How does a binder grip a surface where greasy side chains sit among charges and exposed backbone? Covering hydrocarbon is generally favorable, but each polar group taken out of water needs a new partner. That is the problem at this site on the plasmid stabilization system protein ParE from Bradyrhizobium, where a strand, a short loop and helices meet. Every structure and binding outcome described here comes from calculation, with no experiment behind it.

The target sequence: MNIRYTLPALADLDSILTYIAEASPQGAARVQKRIQDVIGLLLAHPEIGLRTDDPDIRRLTTTPYPFLVIYEIGTQEIIIHAIRHGARDPGRMPGARDSD

The starting nanobody (VHH): EVQLVESGGGLVQPGGSLRLSCAASGFTFSKYVMSWVRQAPGKGLEWVATILGSDGFAYYVDSVKGRFTISRDNAKKSLYLQMNSLRAEDTAVYYCARLDLKGGGDITVEEFDHRGQGTLVTVSS

A model of the two together, with the target as the first chain:
Amino acid sequence: MNIRYTLPALADLDSILTYIAEASPQGAARVQKRIQDVIGLLLAHPEIGLRTDDPDIRRLTTTPYPFLVIYEIGTQEIIIHAIRHGARDPGRMPGARDSD
Amino acid sequence: EVQLVESGGGLVQPGGSLRLSCAASGFTFSKYVMSWVRQAPGKGLEWVATILGSDGFAYYVDSVKGRFTISRDNAKKSLYLQMNSLRAEDTAVYYCARLDLKGGGDITVEEFDHRGQGTLVTVSS
């Protein structure tokens, strides 16, 4: 089982890490490591994320950080669709599946 | 004015190593996500690896994981690909590319808005 990132997910990661690194390169490295570790857990425990309105789409918190990993469990891969800041998007929540 | 110039290709035996380099100019290198793509003889472009602008996160096609390492030096405006344990199927022209993250779905050739002229890697006995 493999991890695959969509282009929107890579864009989310780049934005998050670049923003943090402007103030704290060490903070960006810690957030990056935590996000990677959390996503790595999905290889062994793909069902640990909470279900969304779309039964194929789950979300997983990157505690202690406020980021949400939005993902899908495929046949031979975990598909990372988005990485969202929980407090940053309270009024605009995209649909459960990102097909862009 | 965007320029990407690849170098470091050559002939190498299976199991060998090469390090590719890419010199970038004409844009703010550190603000762009960069990729390596390759084109085997008679085939289309294949995405190989991507690295984010902050130089922390790297992402690879499954066939090169554990063998290839993408890196960047934002101060030198340079992108690198360390290729170890080379195989015959790695034979291709390798291109340094700037990734257009505004597209949807998977990484495709249409997501690369600029690429260089390429450097040839031949893996042969």
């Amino acid at each position: 089982m493999n991890i695959r990132y969509t282009l929107p997910a890579l864009a989310d990661l780049d934005s998050i890490l670049t923003y943090i690194a402007e103030a704290s390169p060490q903070g960006a490295a810690r957030v990056q490591k935590r996000i990677q570790d959390v996503i790595g857990l999905l290889l062994a425990h793909p069902e640990i994320g909470l279900r969304t309105d779309d039964p194929d789409i789950r979300r997983l918190t990157t505690t202690p950080y406020p980021f949400l990993v939005i993902y899908e469990i495929g046949t031979q891969e975990i598909i990372i669709h988005a990485i969202r800041h929980g407090a940053r998007d309270p009024g605009r929540m995209p649909g459960a599946r990102d097909s862009d | 004015e965007v320029q990407l110039v690849e170098s470091g290709g050559g002939l190498v035996q299976p199991g060998g190593s090469l390090r590719l380099s890419c010199a970038a100019s004409g844009f703010t290198f550190s603000k762009y996500v960069m990729s390596w793509v390759r084109q085997a003889p008679g085939k289309g472009l294949e995405w190989v690896a991507t690295i984010l602008g902050s130089d922390g996160f790297a992402y690879y096609v499954d066939s090169v994981k554990g063998r290839f390492t993408i890196s960047r030096d934002n101060a030198k405006k340079s992108l690198y690909l360390q290729m170890n344990s080379l195989r015959a199927e790695d034979t291709a022209v390798y291109y340094c590319a700037r990734l257009d993250l505004k597209g949807g779905g998977d990484i495709t050739v249409e997501e690369f808005d600029h690429r260089g002229q390429g450097t040839l890697v031949t893996v042969s006995s």

Residues are numbered sequentially along each chain, not by an antibody scheme. The nanobody meets ParE mainly through its CDR2 and CDR3 loops. Each step mutates the running best and is compared with it.

Step 1. What does Y59F, in the binder's CDR2, do?

Result: It is predicted to weaken binding greatly. Y59 rests against target R4 and Y5 and hydrogen-bonds to the Y5 backbone, whereas the variant cannot be placed reliably. Phenylalanine lacks only the hydroxyl, which suggests that this bond matters. Y59 stays.

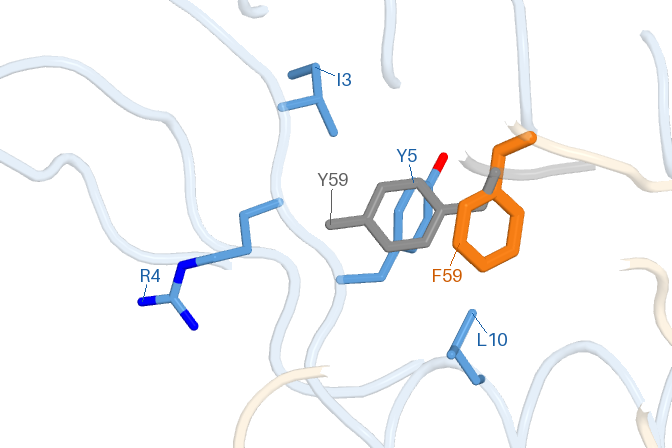
Y59F beside target I3, R4, Y5 and L10, with the old side chain gray, the new one orange and target residues blue. Here and below, any dashes link polar atoms that lie close in one sampled model; the text counts only contacts that most of the models share.

Step 2. How does G53R, also in CDR2, fare?

Result: It comes out far ahead in the prediction. Glycine offers only a backbone hydrogen bond to target D14. Arginine keeps that bond, lies against D14 and T18, forms a salt bridge with D14 and hydrogen-bonds to T18. A long, positive side chain appears well suited to this acidic spot on the helix. R53 joins the running best.

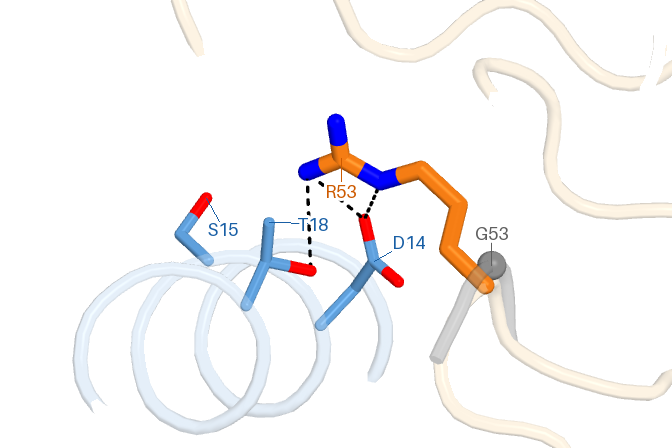
G53R with target D14, S15 and T18.

Step 3. What follows from L101G in CDR3?

Result: The modelled interaction gets much weaker. L101 covers target L10, A11 and D14, and with glycine no dependable complex emerges. Lost hydrophobic cover is a likely cause, perhaps along with a looser loop. L101 is kept.

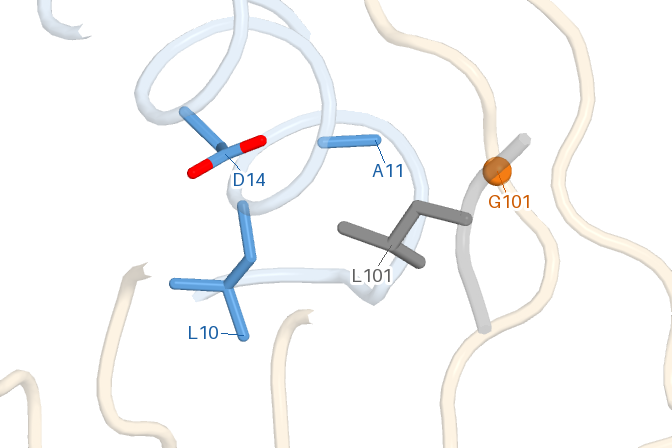
L101G with target L10, A11 and D14.

Step 4. What about G104D and D106L together in CDR3?

Result: The pair is predicted to improve binding. In the running best, neither old residue holds a steady contact, although D106 pairs with target R4 in the starting design. Now D104 grazes target L7 and P8, L106 settles against R4 and T6, and the binder's framework residue D62 gains a salt bridge with R4. Leucine plausibly suits the hydrocarbon portions of arginine and threonine, but neither mutation is tested alone. Both are carried forward.

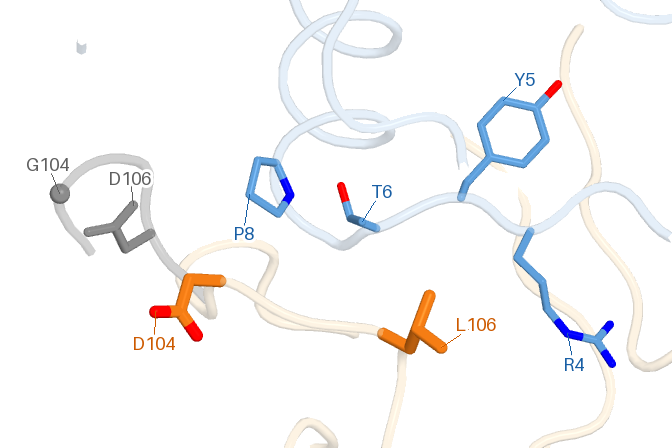
G104D and D106L with target R4, Y5, T6 and P8, the old binder laid onto the new pose.

Step 5. Where do D104G and G105A, in the same loop, lead?

Result: They are strongly disfavored by the calculation. Position 104 loses its light touch on target L7 and P8. The backbone-to-backbone hydrogen bond between G105 and target L7 gives way to a glancing contact, and binder D62 loses its salt bridge. The loop may need glycine's backbone freedom at 105, though the two mutations cannot be separated here. Neither is kept.

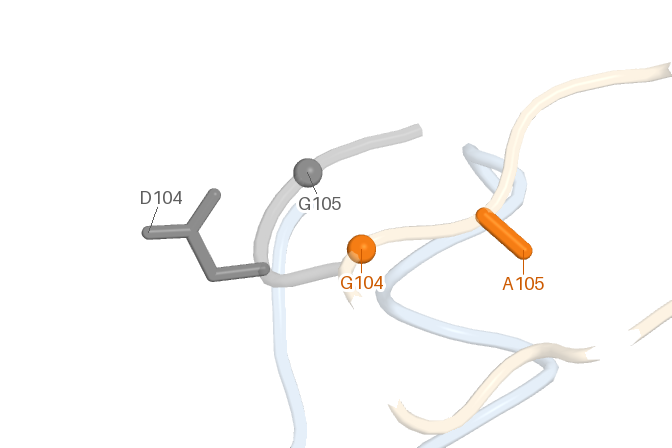
D104G and G105A, the old binder laid onto the new pose.

Step 6. What happens with F57V in CDR2 plus G105E in CDR3?

Result: This variant falls far behind in the prediction. In the running best, F57 nestles among target Y5, L13, Q32 and Q36, with its backbone bonded to Q32, while G105 bonds to L7. The variant has no trustworthy placement, so either mutation could be responsible. Both are dropped.

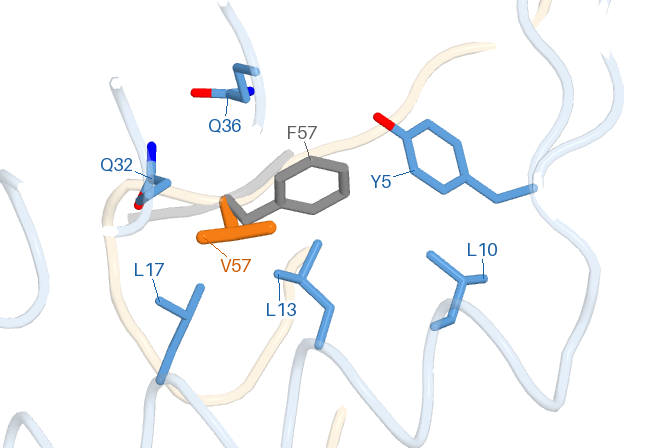
F57V with target Y5, L13, Q32, Q36 and their neighbours, the variant laid onto the earlier pose.

Step 7. And F57L on its own?

Result: It is predicted to impair binding severely. No convincing bound arrangement replaces the one in which F57 meets target Y5, L13, Q32 and Q36. Since leucine is also hydrophobic, the ring's size and flat shape probably matter. F57 remains.

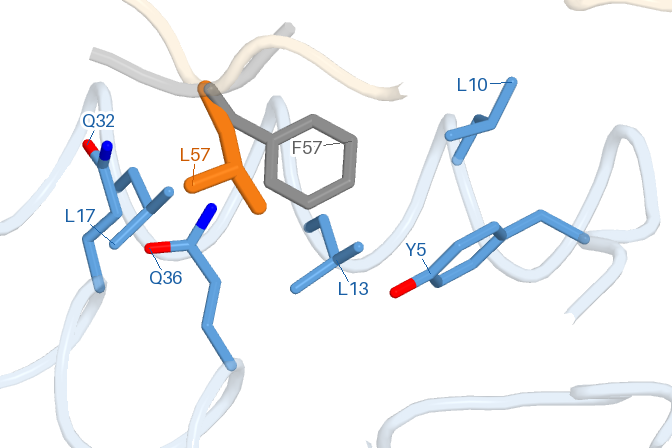
F57L with target Y5, L10, L13, L17, Q32 and Q36.

Step 8. How does R53Y in CDR2 compare?

Result: The modelled interaction becomes far weaker, and the binder's position is uncertain. R53 lies along target D14 and T18, and neutral tyrosine cannot reproduce its salt bridge with D14, a plausible reason for the loss. Arginine stays.

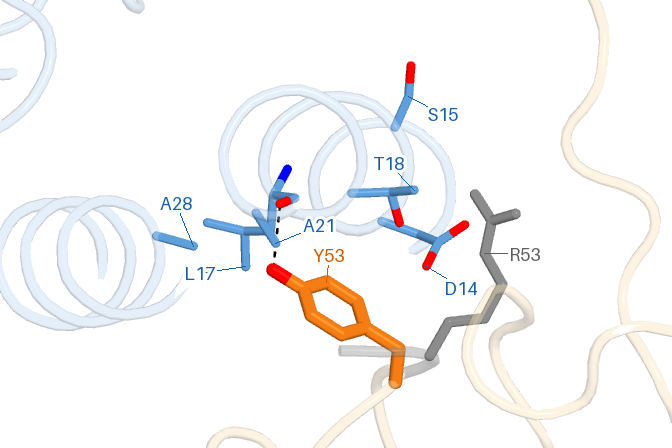
R53Y with target D14, S15, L17, T18, A21 and A28.

Step 9. What do S54G in CDR2 and D100I in CDR3 change?

Result: Predicted binding is about the same. S54 only brushes target L17, T18 and A21, as D100 does L7, and neither replacement makes a lasting contact. There seems to be little to lose here, and the running best stands.

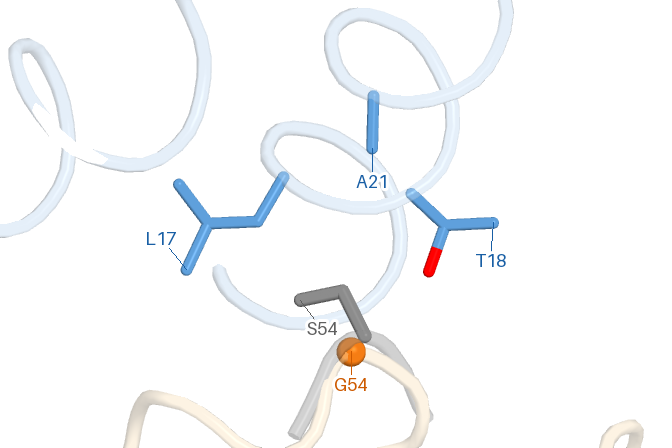
S54G with target L17, T18 and A21.

Step 10. What comes of Y59W in CDR2 with L101V in CDR3?

Result: The calculation heavily disfavors them and yields no reliable complex. Y59 contacts target R4, Y5 and L10, and L101 covers L10 and A11. Tryptophan lacks the hydroxyl that bonds to the Y5 backbone, and valine has less reach than leucine, so both may contribute. Neither is adopted.

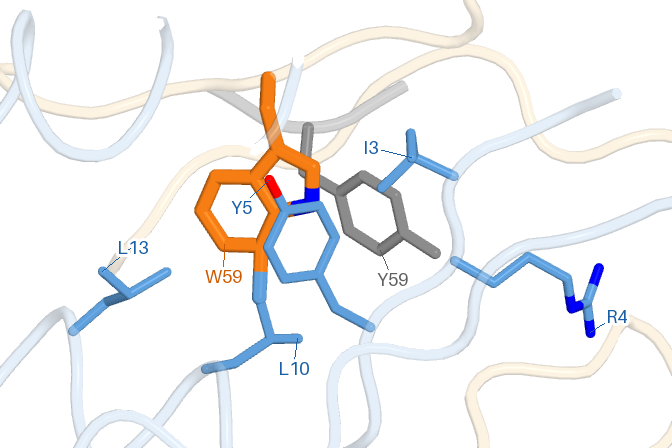
Y59W with target I3, R4, Y5, L10 and L13.

Step 11. What is the effect of S54H in CDR2?

Result: It comes out roughly level in the prediction. Where serine skims target L17, T18 and A21, histidine leans on L17 and hydrogen-bonds to Q32. The contacts do not explain why this brings no gain. S54 is retained.

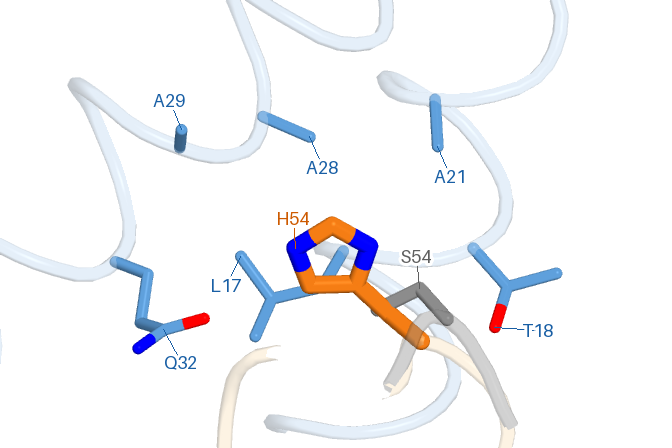
S54H with target L17, T18, A21, A28, A29 and Q32.

Step 12. How do the CDR2 neighbours G56A and F57R fare?

Result: They are predicted to weaken binding sharply, with no credible docked structure. Both original residues bond to target Q32 through their backbones, and F57 also fills the space by Y5, L13 and Q36. A charge may sit badly there, or alanine may strain the turn. The running best is unchanged.

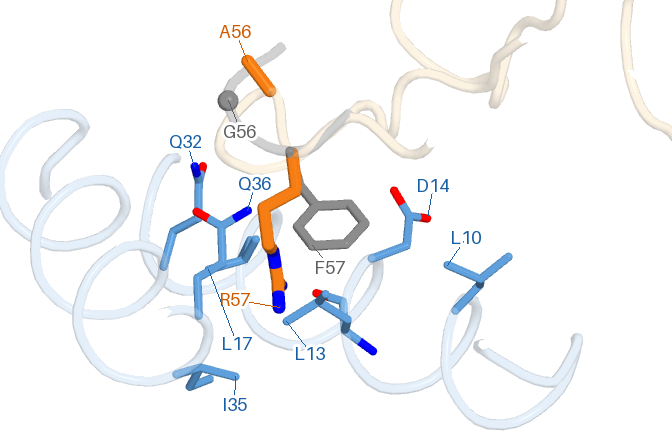
G56A and F57R with target L13, Q32, Q36 and their neighbours, the variant laid onto the earlier pose.

Step 13. What if D104G is paired with L106I in CDR3?

Result: The pair comes out behind in the prediction. Position 104 still grazes target L7 and P8, but the packing of L106 against R4 and T6 becomes a faint contact with Y5, T6 and L7. Isoleucine branches closer to the backbone and may fit less well, although D104G could contribute. Step 5 shares D104G and loses more, hinting that G105A carries a cost of its own. D104 and L106 stay.

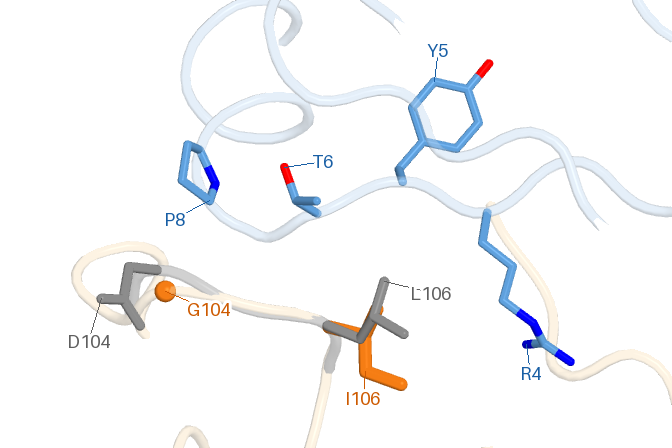
D104G and L106I with target R4, Y5, T6 and P8.

Step 14. What does R53F do in CDR2?

Result: It is strongly disfavored by the calculation, which cannot settle where the binder sits. Like tyrosine, phenylalanine offers bulk without charge, so arginine's advantage at target D14 and T18 probably involves its salt bridge and flexible reach. R53 is kept.

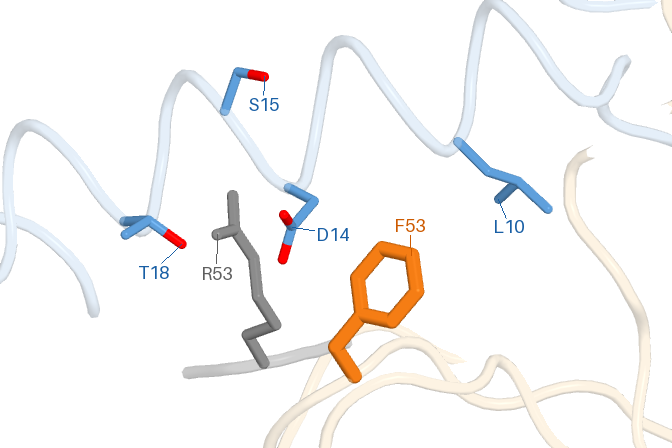
R53F with target L10, D14, S15 and T18.

Step 15. What about Y59K in CDR2 with E111Y in CDR3?

Result: The modelled interaction gets much weaker, and no dependable arrangement is found. Lysine removes the ring and hydroxyl that meet target R4, Y5 and L10, while E111Y alters a residue resting on target L7. Step 1 makes position 59 a suspect, but the share of E111Y is unknown. Both are set aside.

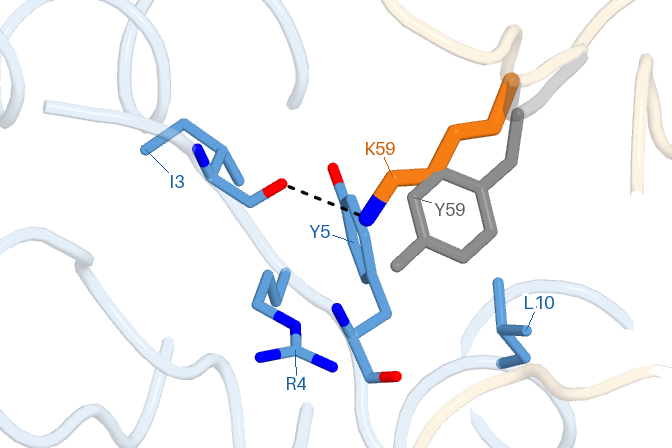
Y59K with target I3, R4, Y5 and L10.

Step 16. What follows from D55G in CDR2?

Result: It is predicted to strengthen binding. Neither aspartate nor glycine touches the target consistently, so the contacts give no explanation. Glycine might ease the turn, or losing a negative charge might help a loop that faces target D14. G55 enters the running best.

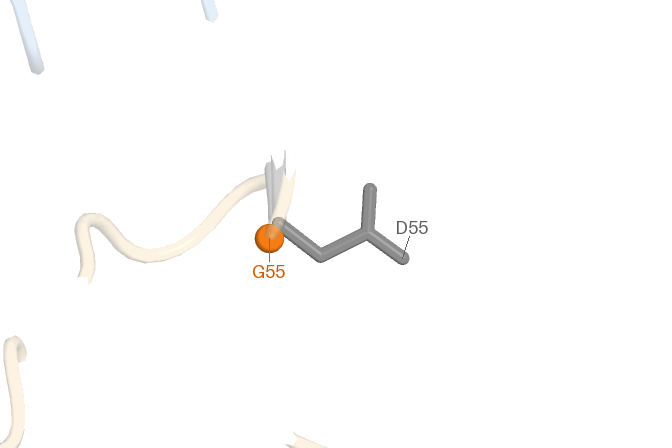
D55G in the binder, with no target residue close enough to be drawn.

Step 17. How does Y59L in CDR2 compare?

Result: It lands far behind in the prediction. Leucine still lies against target Y5 and L10, but the contact with R4 and the hydrogen bond to the Y5 backbone are gone. Hydrophobic contact alone appears insufficient, and Y59 remains.

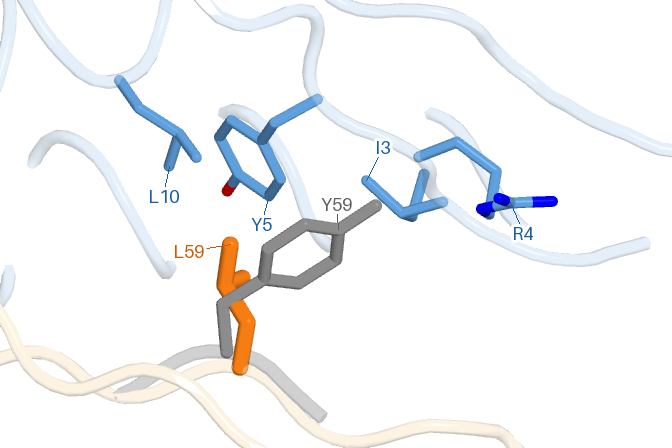
Y59L with target I3, R4, Y5 and L10.

Step 18. What happens with S54D in CDR2?

Result: The modelled interaction is essentially unchanged. Serine lightly touches target L17 and T18, and aspartate adds only equally faint contacts with A21 and A28. As with glycine and histidine, this fits a tolerant position at the rim. S54 stays.

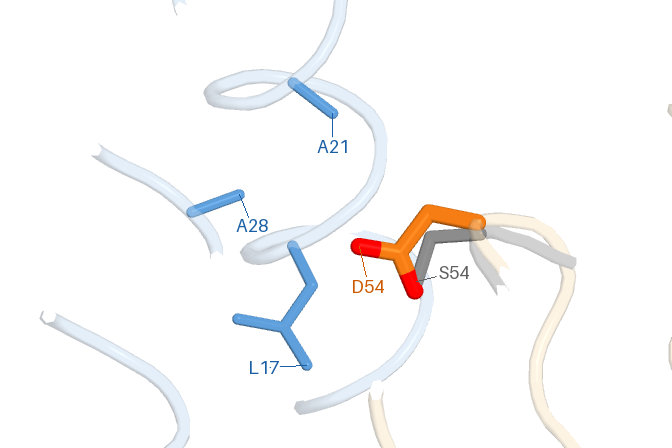
S54D with target L17, A21 and A28.

The best design overall is the variant from step 16. It carries G53R, D55G, G104D and D106L, and comes out far ahead of the start in the prediction, with a confidently modelled interface.

Its sequence: EVQLVESGGGLVQPGGSLRLSCAASGFTFSKYVMSWVRQAPGKGLEWVATILRSGGFAYYVDSVKGRFTISRDNAKKSLYLQMNSLRAEDTAVYYCARLDLKGDGLITVEEFDHRGQGTLVTVSS

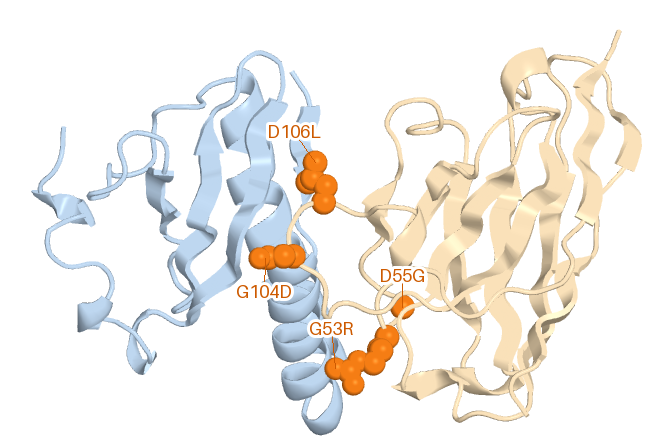
The whole final complex, with the target pale blue, the binder pale orange and side chains that differ from the start as orange spheres.

What, then, does ParE want from a binder? In CDR2, the predictions favor arginine at 53 to pair with target D14, phenylalanine at 57 to fit among Y5, L13, Q32 and Q36, and tyrosine at 59 to lie along the strand and bond to the Y5 backbone. They also prefer glycine to aspartate at 55, while position 54 tolerates every replacement tried.

In CDR3, they favor leucine at 101 over target L10 and A11. On the evidence of paired mutations, they also favor leucine at 106 against target R4 and T6, together with aspartate at 104, and glycine at 105 and at CDR2 position 56, whose backbones bond to target L7 and Q32 respectively. Binder L52, D62, L99, I107 and E111 complete the modelled interface, though none is varied alone.

The calculations argue against trading the charge at 53 for an aromatic ring, replacing the ring at 57 with an aliphatic side chain, giving up the hydroxyl at 59, or stripping the side chain from 101. At the centre of this site, even conservative swaps such as Y59F and F57L carry a large predicted cost.